Biochemist: The target is FHW74_001338, a UPF0213 family protein from Gammaproteobacteria. Its sequence is: MNCWFLYLIRTADNRLYTGVTTDTARRLLQHQTGKGARALRGKGALTLVFAQQVGERSQALRIEYRIKQLPKREKERLVAGEIALADLFPDLPAPAIRND

The binder is a nanobody, numbered sequentially along its chain, which starts as: EVQLVESGGGVVQPGGSLRLSCAASGFTLSDYLMYWYRQAAGIERELIAYIFPGGNKQYVDSVKGRFTISRDNSENTMYLQMNSLRAEDTGLYYCARGAKLGIPSFRSTEGVDHWGQGTLVTVSS

A model of the two together, with the target as the first chain:
Amino acid sequence: MNCWFLYLIRTADNRLYTGVTTDTARRLLQHQTGKGARALRGKGALTLVFAQQVGERSQALRIEYRIKQLPKREKERLVAGEIALADLFPDLPAPAIRND
Amino acid sequence: EVQLVESGGGVVQPGGSLRLSCAASGFTLSDYLMYWYRQAAGIERELIAYIFPGGNKQYVDSVKGRFTISRDNSENTMYLQMNSLRAEDTGLYYCARGAKLGIPSFRSTEGVDHWGQGTLVTVSS
């Protein structure tokens, strides 16, 4: 069962990019090497500033869509921990963080 | 160069509290994804908490509500406040710095580029 993550990347010019993936290490490397999203090409250094497991693919795509539409100010609140993803999506189940 | 020095470990009874510190040097702590890991005897290191450059924090379920990660950027120091300690919390606690593109991983340490030496926490009656 695939585990999807929502992530935000900050560009060198202080913009926030929203994405989803099952393999955040590979996807983030693609952004850094210019093989990822066109919006991030040529934007200089990229920093992962948020990542959270959000469930199945369809859930992840819905969350990505809504997060992309947030004003930058609200995305910054999420990045800072002033609001949680669950505050924006009350039906979001707790992430499936493995706990032994 | 880059150094991470943990302190604050010790022996405590179940239900007790400890505060761990991770003093960082050679880099600005708030520019990096920072982690706390722990390692019980005979087991691989496990991720327990992390804090993003922006301040967002995440915890594994077993410590959620009991442990709090924080940092003081003026002192370039990260903390782990541990409350309601249990015997299963016994282990060697490491702070770690995330690689620039590293992601948190509950099963591996591949997102980490620097480790501290660890501080021992023993919870016993």

Which part of the target are we considering?

Structural biologist: A surface comprising the strand from Thr47 to Ala51, nearby Phe5, helical patches around Thr24 and Val79, and the tail around Ile97. All structures and binding effects here are inferred by computation, not observed.

Biochemist: The first step is G54I, in the binder's CDR2. Would you call the result a stronger or weaker binder?

Structural biologist: The starting design, our reference until something beats it, has no reliable pose, so Gly54's contacts are unknown. The prediction is weaker, and the mutant cannot be placed confidently either.

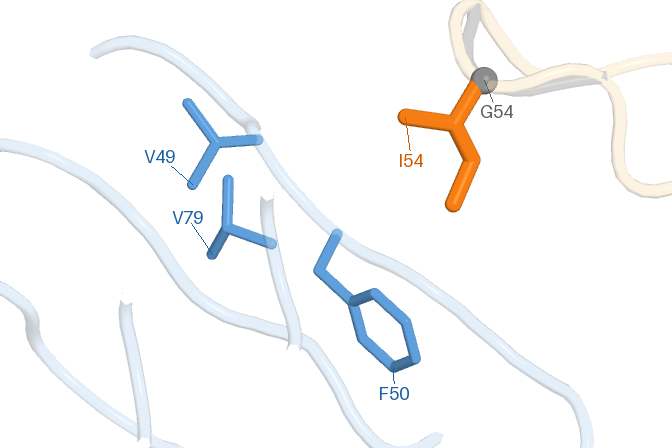
Overlay of G54I near target Val49, Phe50 and Val79, with the old side chain gray, the new one orange and target residues blue. Each close-up shows one of several predicted models, with close polar atoms joined by dashes; the discussion ignores those that don't recur across predictions.

Biochemist: Evaluate L101V, in CDR3: better binder, worse binder, or equivalent?

Structural biologist: Leu101 likewise has no assignable partners. A worse binder is predicted, with no dependable pose to explain why.

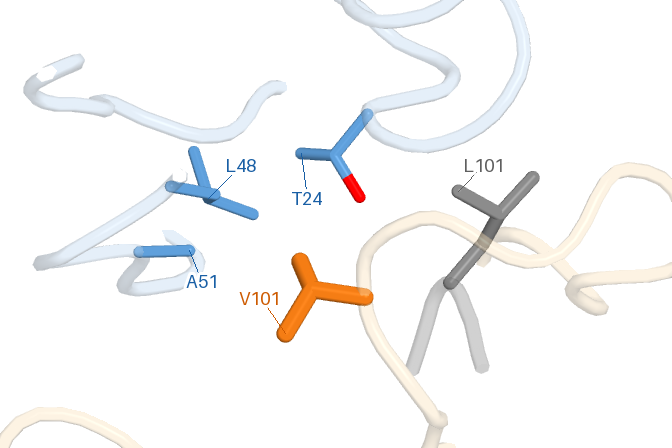
Overlay of L101V near target Thr24, Leu48 and Ala51.

Biochemist: What happens to binding when that leucine turns polar, with L101Q?

Structural biologist: Predicted binding deteriorates. The placement stays uncertain, and the reference keeps its leucine.

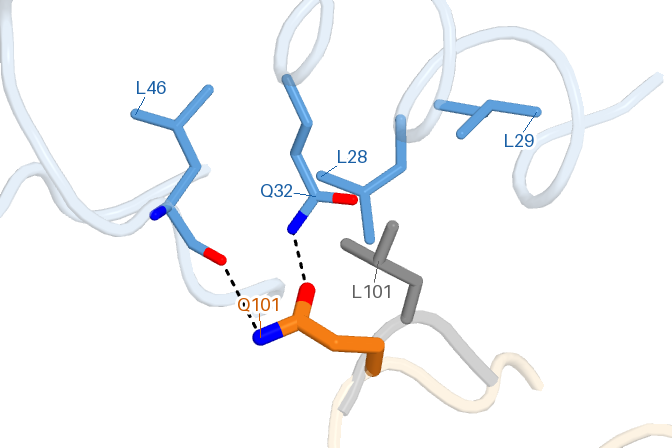
L101Q with target Leu28, Leu29, Gln32 and Leu46.

Biochemist: Is G54R, which adds a positive charge to CDR2, harmful or helpful to the complex?

Structural biologist: Harmful, by prediction. No trustworthy contacts emerge, so I cannot separate charge from bulk.

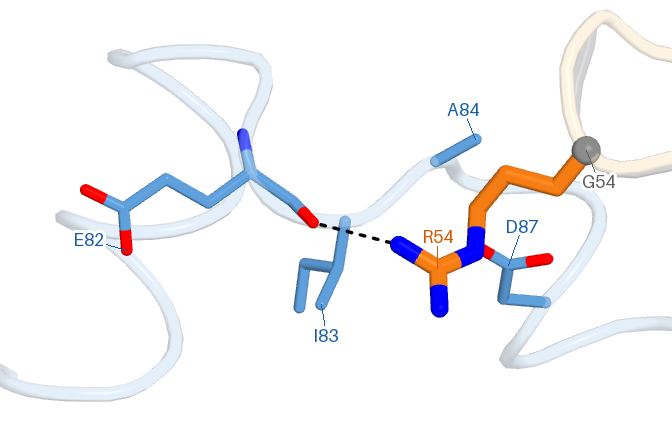
Overlay of G54R near target Glu82, Ile83 and Asp87.

Biochemist: Would you expect G54M, with its flexible, uncharged side chain, to help the binder engage?

Structural biologist: No, I expect it to hinder engagement, and the pose remains unresolved. Since isoleucine, arginine and methionine all lose to glycine, the position may need its small size or backbone freedom.

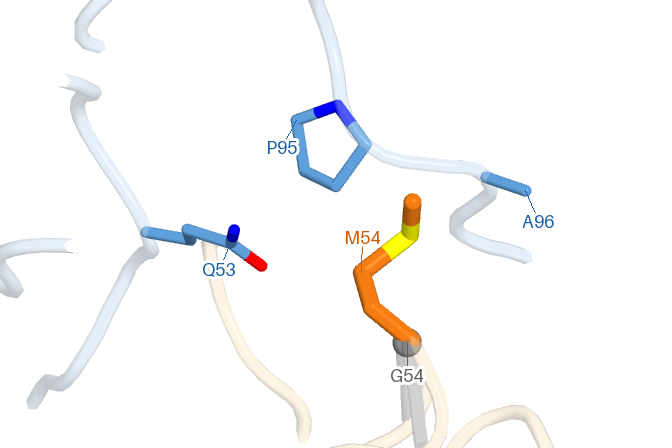
Overlay of G54M near target Gln53, Pro95 and Ala96.

Biochemist: If I103R were made in CDR3, would the binder be stronger or weaker?

Structural biologist: Ile103's partners are undefined in this reference. The mutant is computed to be weaker, and offers no settled geometry to interpret.

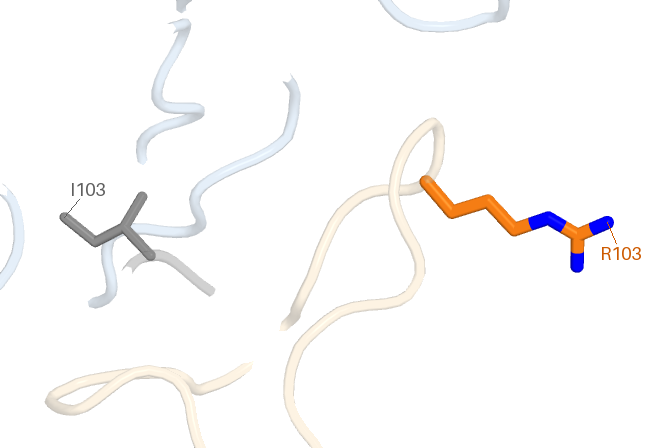
Overlay of I103R, with no target residue close enough to draw.

Biochemist: Evaluate G54I+N56Y+F106I, spanning CDR2 and CDR3: better, worse, or equivalent?

Structural biologist: None of the original residues has known contacts. The prediction is worse, again without a credible pose. G54I is unfavorable alone, but its companions' effects cannot be separated. The starting design remains the reference.

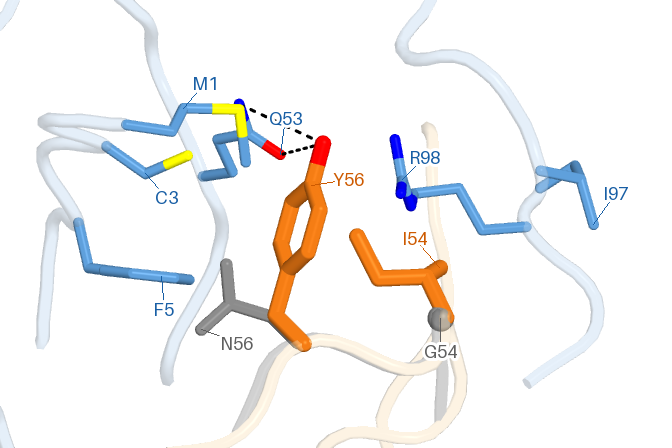
Overlay of N56Y and G54I near target Phe5, Gln53, Ile97 and Arg98.

Biochemist: What happens when CDR3 carries A99L+K100P+F106Y?

Structural biologist: These residues also start without defined partners. Predicted binding improves, and this becomes the reference. A pose now emerges: binder Pro100 forms a backbone hydrogen bond with the backbone of target Leu48, and binder Tyr106 rests against target Arg98 and Asn99. Binder Leu99 makes no consistent contact. Proline may organize the loop, while tyrosine may suit the polar tail, but no single mutation can take the credit.

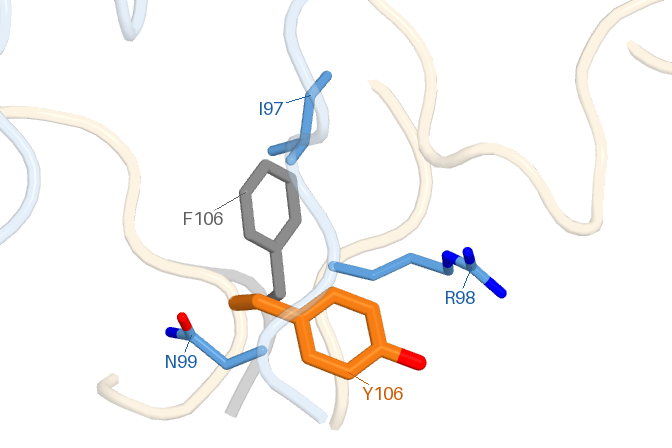
F106Y with target Ile97, Arg98 and Asn99.

Biochemist: Is P100V, replacing the residue bonded to target Leu48, harmful or helpful?

Structural biologist: Very harmful in the prediction, and the defined pose is lost. Valine has the same backbone carbonyl to offer, so proline's value probably lies in how its ring constrains the loop. Pro100 stays.

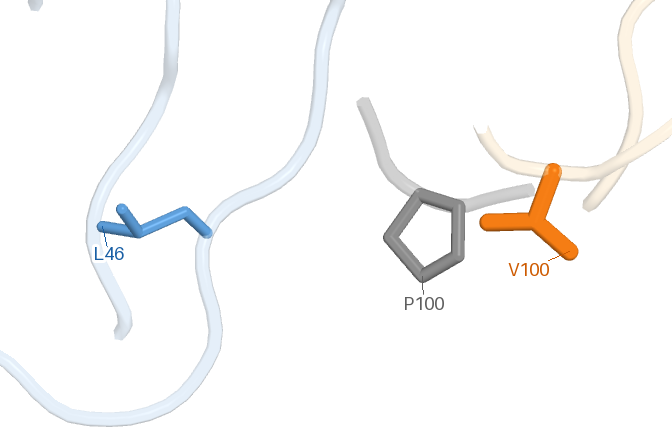
P100V with target Leu46.

Biochemist: Would you expect L101P to help engagement?

Structural biologist: In the reference, binder Leu101 lies against target Ile9, Leu28, Gln32, Leu46 and Thr47. The mutation is predicted to hinder engagement severely, leaving no reliable placement. Proline removes the backbone NH and restricts the chain, which may be intolerable right after Pro100.

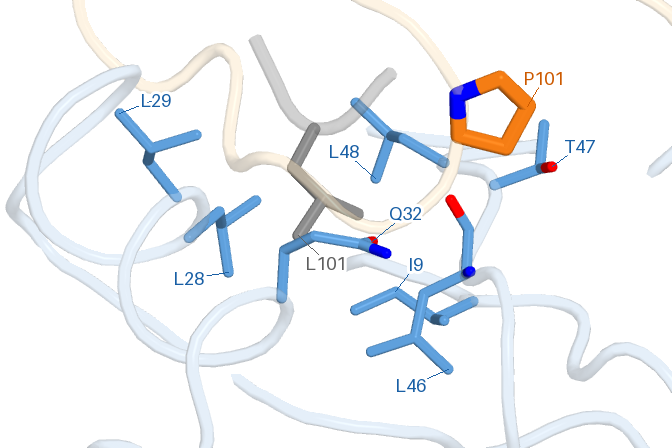
Overlay of L101P near target Ile9, Leu28, Gln32, Leu46 and Thr47.

Biochemist: L101G removes that same leucine side chain altogether. Stronger or weaker?

Structural biologist: Stronger, as modelled, and it becomes the reference. The pose shifts, and the backbone of binder Gly101 hydrogen-bonds to target Thr24 and to the backbone of Ala25. Binder Pro53 gains contact with target Thr47, while binder Phe52 and Ile103 leave target Leu48.

Glycine probably lets the main chain approach the helix in a way larger residues cannot. That fits the losses with proline, valine and glutamine, although the latter two come from the starting background.

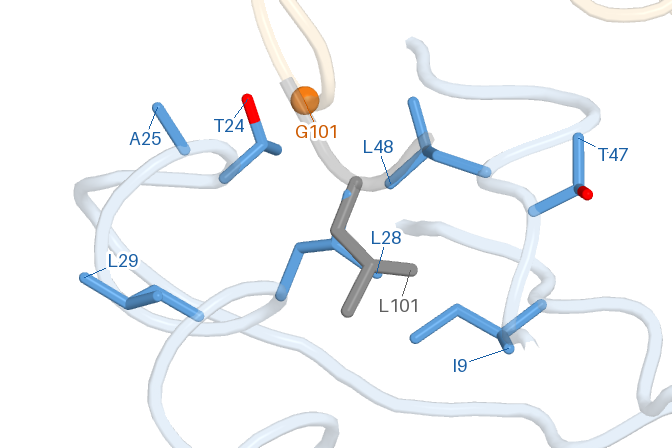
L101G with target Thr24, Ala25, Leu28 and Leu48.

Biochemist: What happens to binding with Y50A+N56R+Q58M in CDR2?

Structural biologist: Binder Tyr50 touches target Ile97. Binder Asn56 sits against target Phe50 and Gly81, hydrogen-bonds to the backbone of Leu78, and pairs backbone to backbone with Val79. Binder Gln58 has no persistent partner here.

Predicted binding deteriorates sharply, with no convincing pose, so the reference stands. Losing the aromatic packing or the compact asparagine could each be responsible, but this step isolates neither.

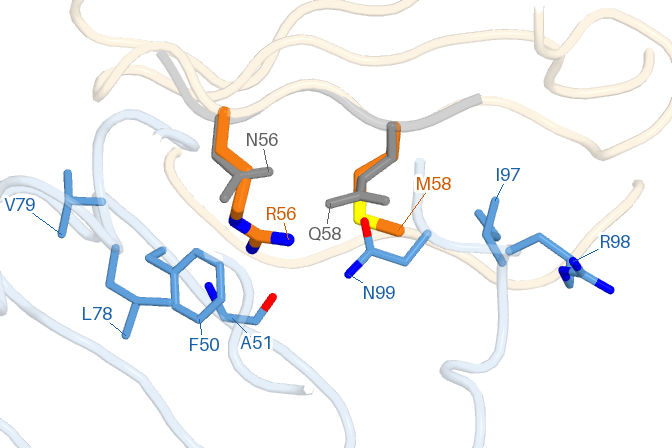
Overlay of N56R and Q58M near target Phe50, Leu78, Val79 and Ile97.

Biochemist: Is P104I, in CDR3, harmful or helpful?

Structural biologist: Binder Pro104 leans on target Ile97. The mutation is computed to be very harmful, and the pose becomes uncertain. Isoleucine is also nonpolar, so the loop probably depends on proline's shape. Pro104 is kept.

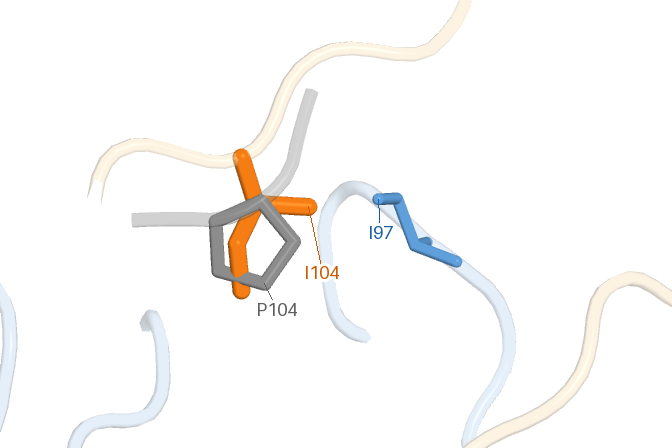
Overlay of P104I near target Ile97.

Biochemist: Would you expect F52W, in CDR2, to help the binder engage?

Structural biologist: Binder Phe52 covers Val49, Phe50 and Ala51 on the target strand. Yes, it is predicted to help greatly, and this becomes the reference. Trp52 keeps those partners and also reaches target Leu48. The larger ring system plausibly buries more of this hydrophobic stretch.

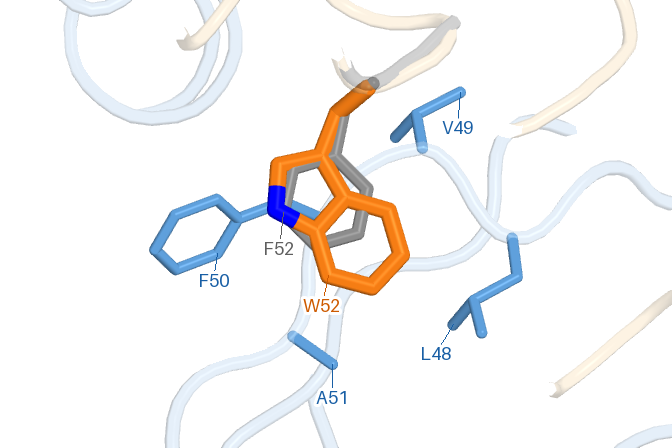
F52W with target Leu48, Val49, Phe50 and Ala51.

Biochemist: With G55N in the same loop, would you call the binder stronger or weaker?

Structural biologist: Binder Gly55 shares a main-chain hydrogen bond with target Val79. The prediction is weaker. Asn55 only grazes target Val79 and Ala80, and a new backbone bond between binder Gly54 and target Ala80 apparently fails to compensate. A side chain here may disturb the turn's close fit, so glycine stays.

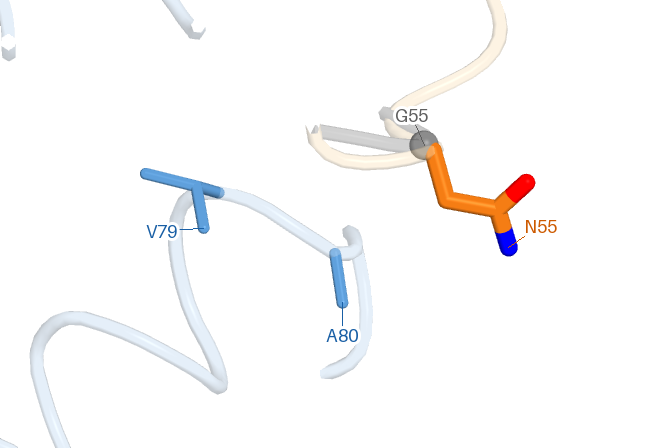
G55N with target Val79 and Ala80.

Biochemist: Evaluate W52L+I103P+Y106F: better, worse, or equivalent?

Structural biologist: Binder Trp52 spans target Leu48 to Ala51, Ile103 meets target Phe5 and Thr24, and Tyr106 lies along target Ile97 to Asn99. A far worse binder is predicted, with no secure pose, and the reference is unchanged. Less strand coverage, a constrained CDR3 and a missing hydroxyl are all possible causes.

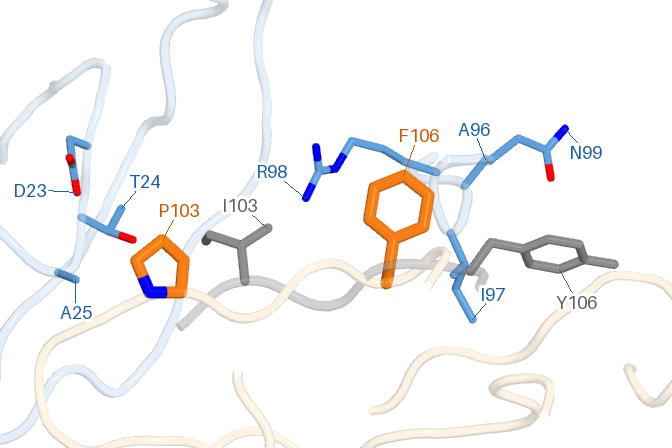
Overlay of I103P and Y106F near target Thr24, Ile97, Arg98 and Asn99.

Biochemist: What happens to binding when CDR3 carries S105N?

Structural biologist: Binder Ser105 just brushes target Ile97. Predicted binding stays about level. Asn105 has no stable contact, suggesting a peripheral position, and the reference keeps serine.

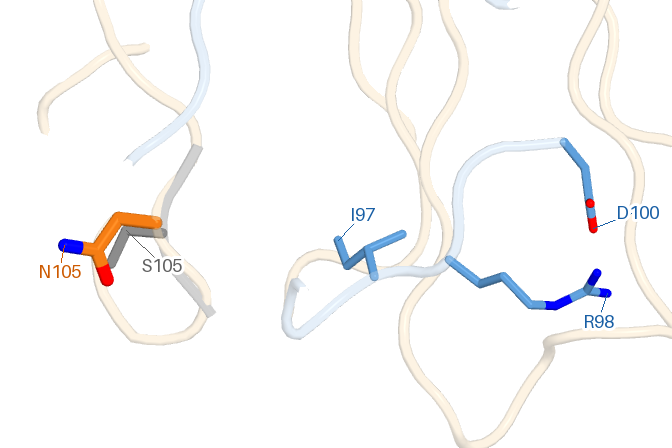
S105N with target Ile97, Arg98 and Asp100.

Biochemist: Which design comes out best overall?

Structural biologist: The one carrying F52W+A99L+K100P+L101G+F106Y. It is predicted to bind far better than the start, with a confidently modelled interface. Its sequence is: EVQLVESGGGVVQPGGSLRLSCAASGFTLSDYLMYWYRQAAGIERELIAYIWPGGNKQYVDSVKGRFTISRDNSENTMYLQMNSLRAEDTGLYYCARGLPGGIPSYRSTEGVDHWGQGTLVTVSS

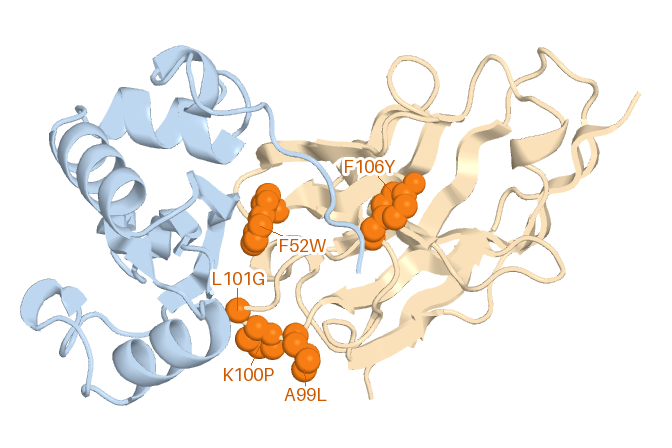
The whole final complex, with the target pale blue, the binder pale orange and side chains that differ from the start as orange spheres.

Biochemist: So what does this target want from a binder?

Structural biologist: The predictions favor hydrophobic coverage of its strand, flanked by close backbone contacts. In CDR2, that means a large aromatic at position 52, with tryptophan preferred to phenylalanine, and Pro53 alongside. Glycines suit positions 54 and 55, whose backbones bond to target Val49 and Val79 respectively. Binder Asn56 offers compact hydrogen bonding to target Leu78 and Val79, though it is never changed alone.

In CDR3, they favor prolines at 100 and 104, probably for loop shape, and glycine at 101 against target Thr24 and Ala25. Nonpolar binder Ile103 covers target Phe5 and Thr24. The target's Ile97 is surrounded by binder Tyr50 and Tyr106 and framework Leu47 and Val60, although none of these packing roles is tested individually.

The predictions argue against adding side chains at 54 or 55, putting proline at 101, or exchanging the prolines at 100 and 104 for branched residues. Extra bulk is favored over the strand, while glycine is favored where the binder's backbone itself meets the target.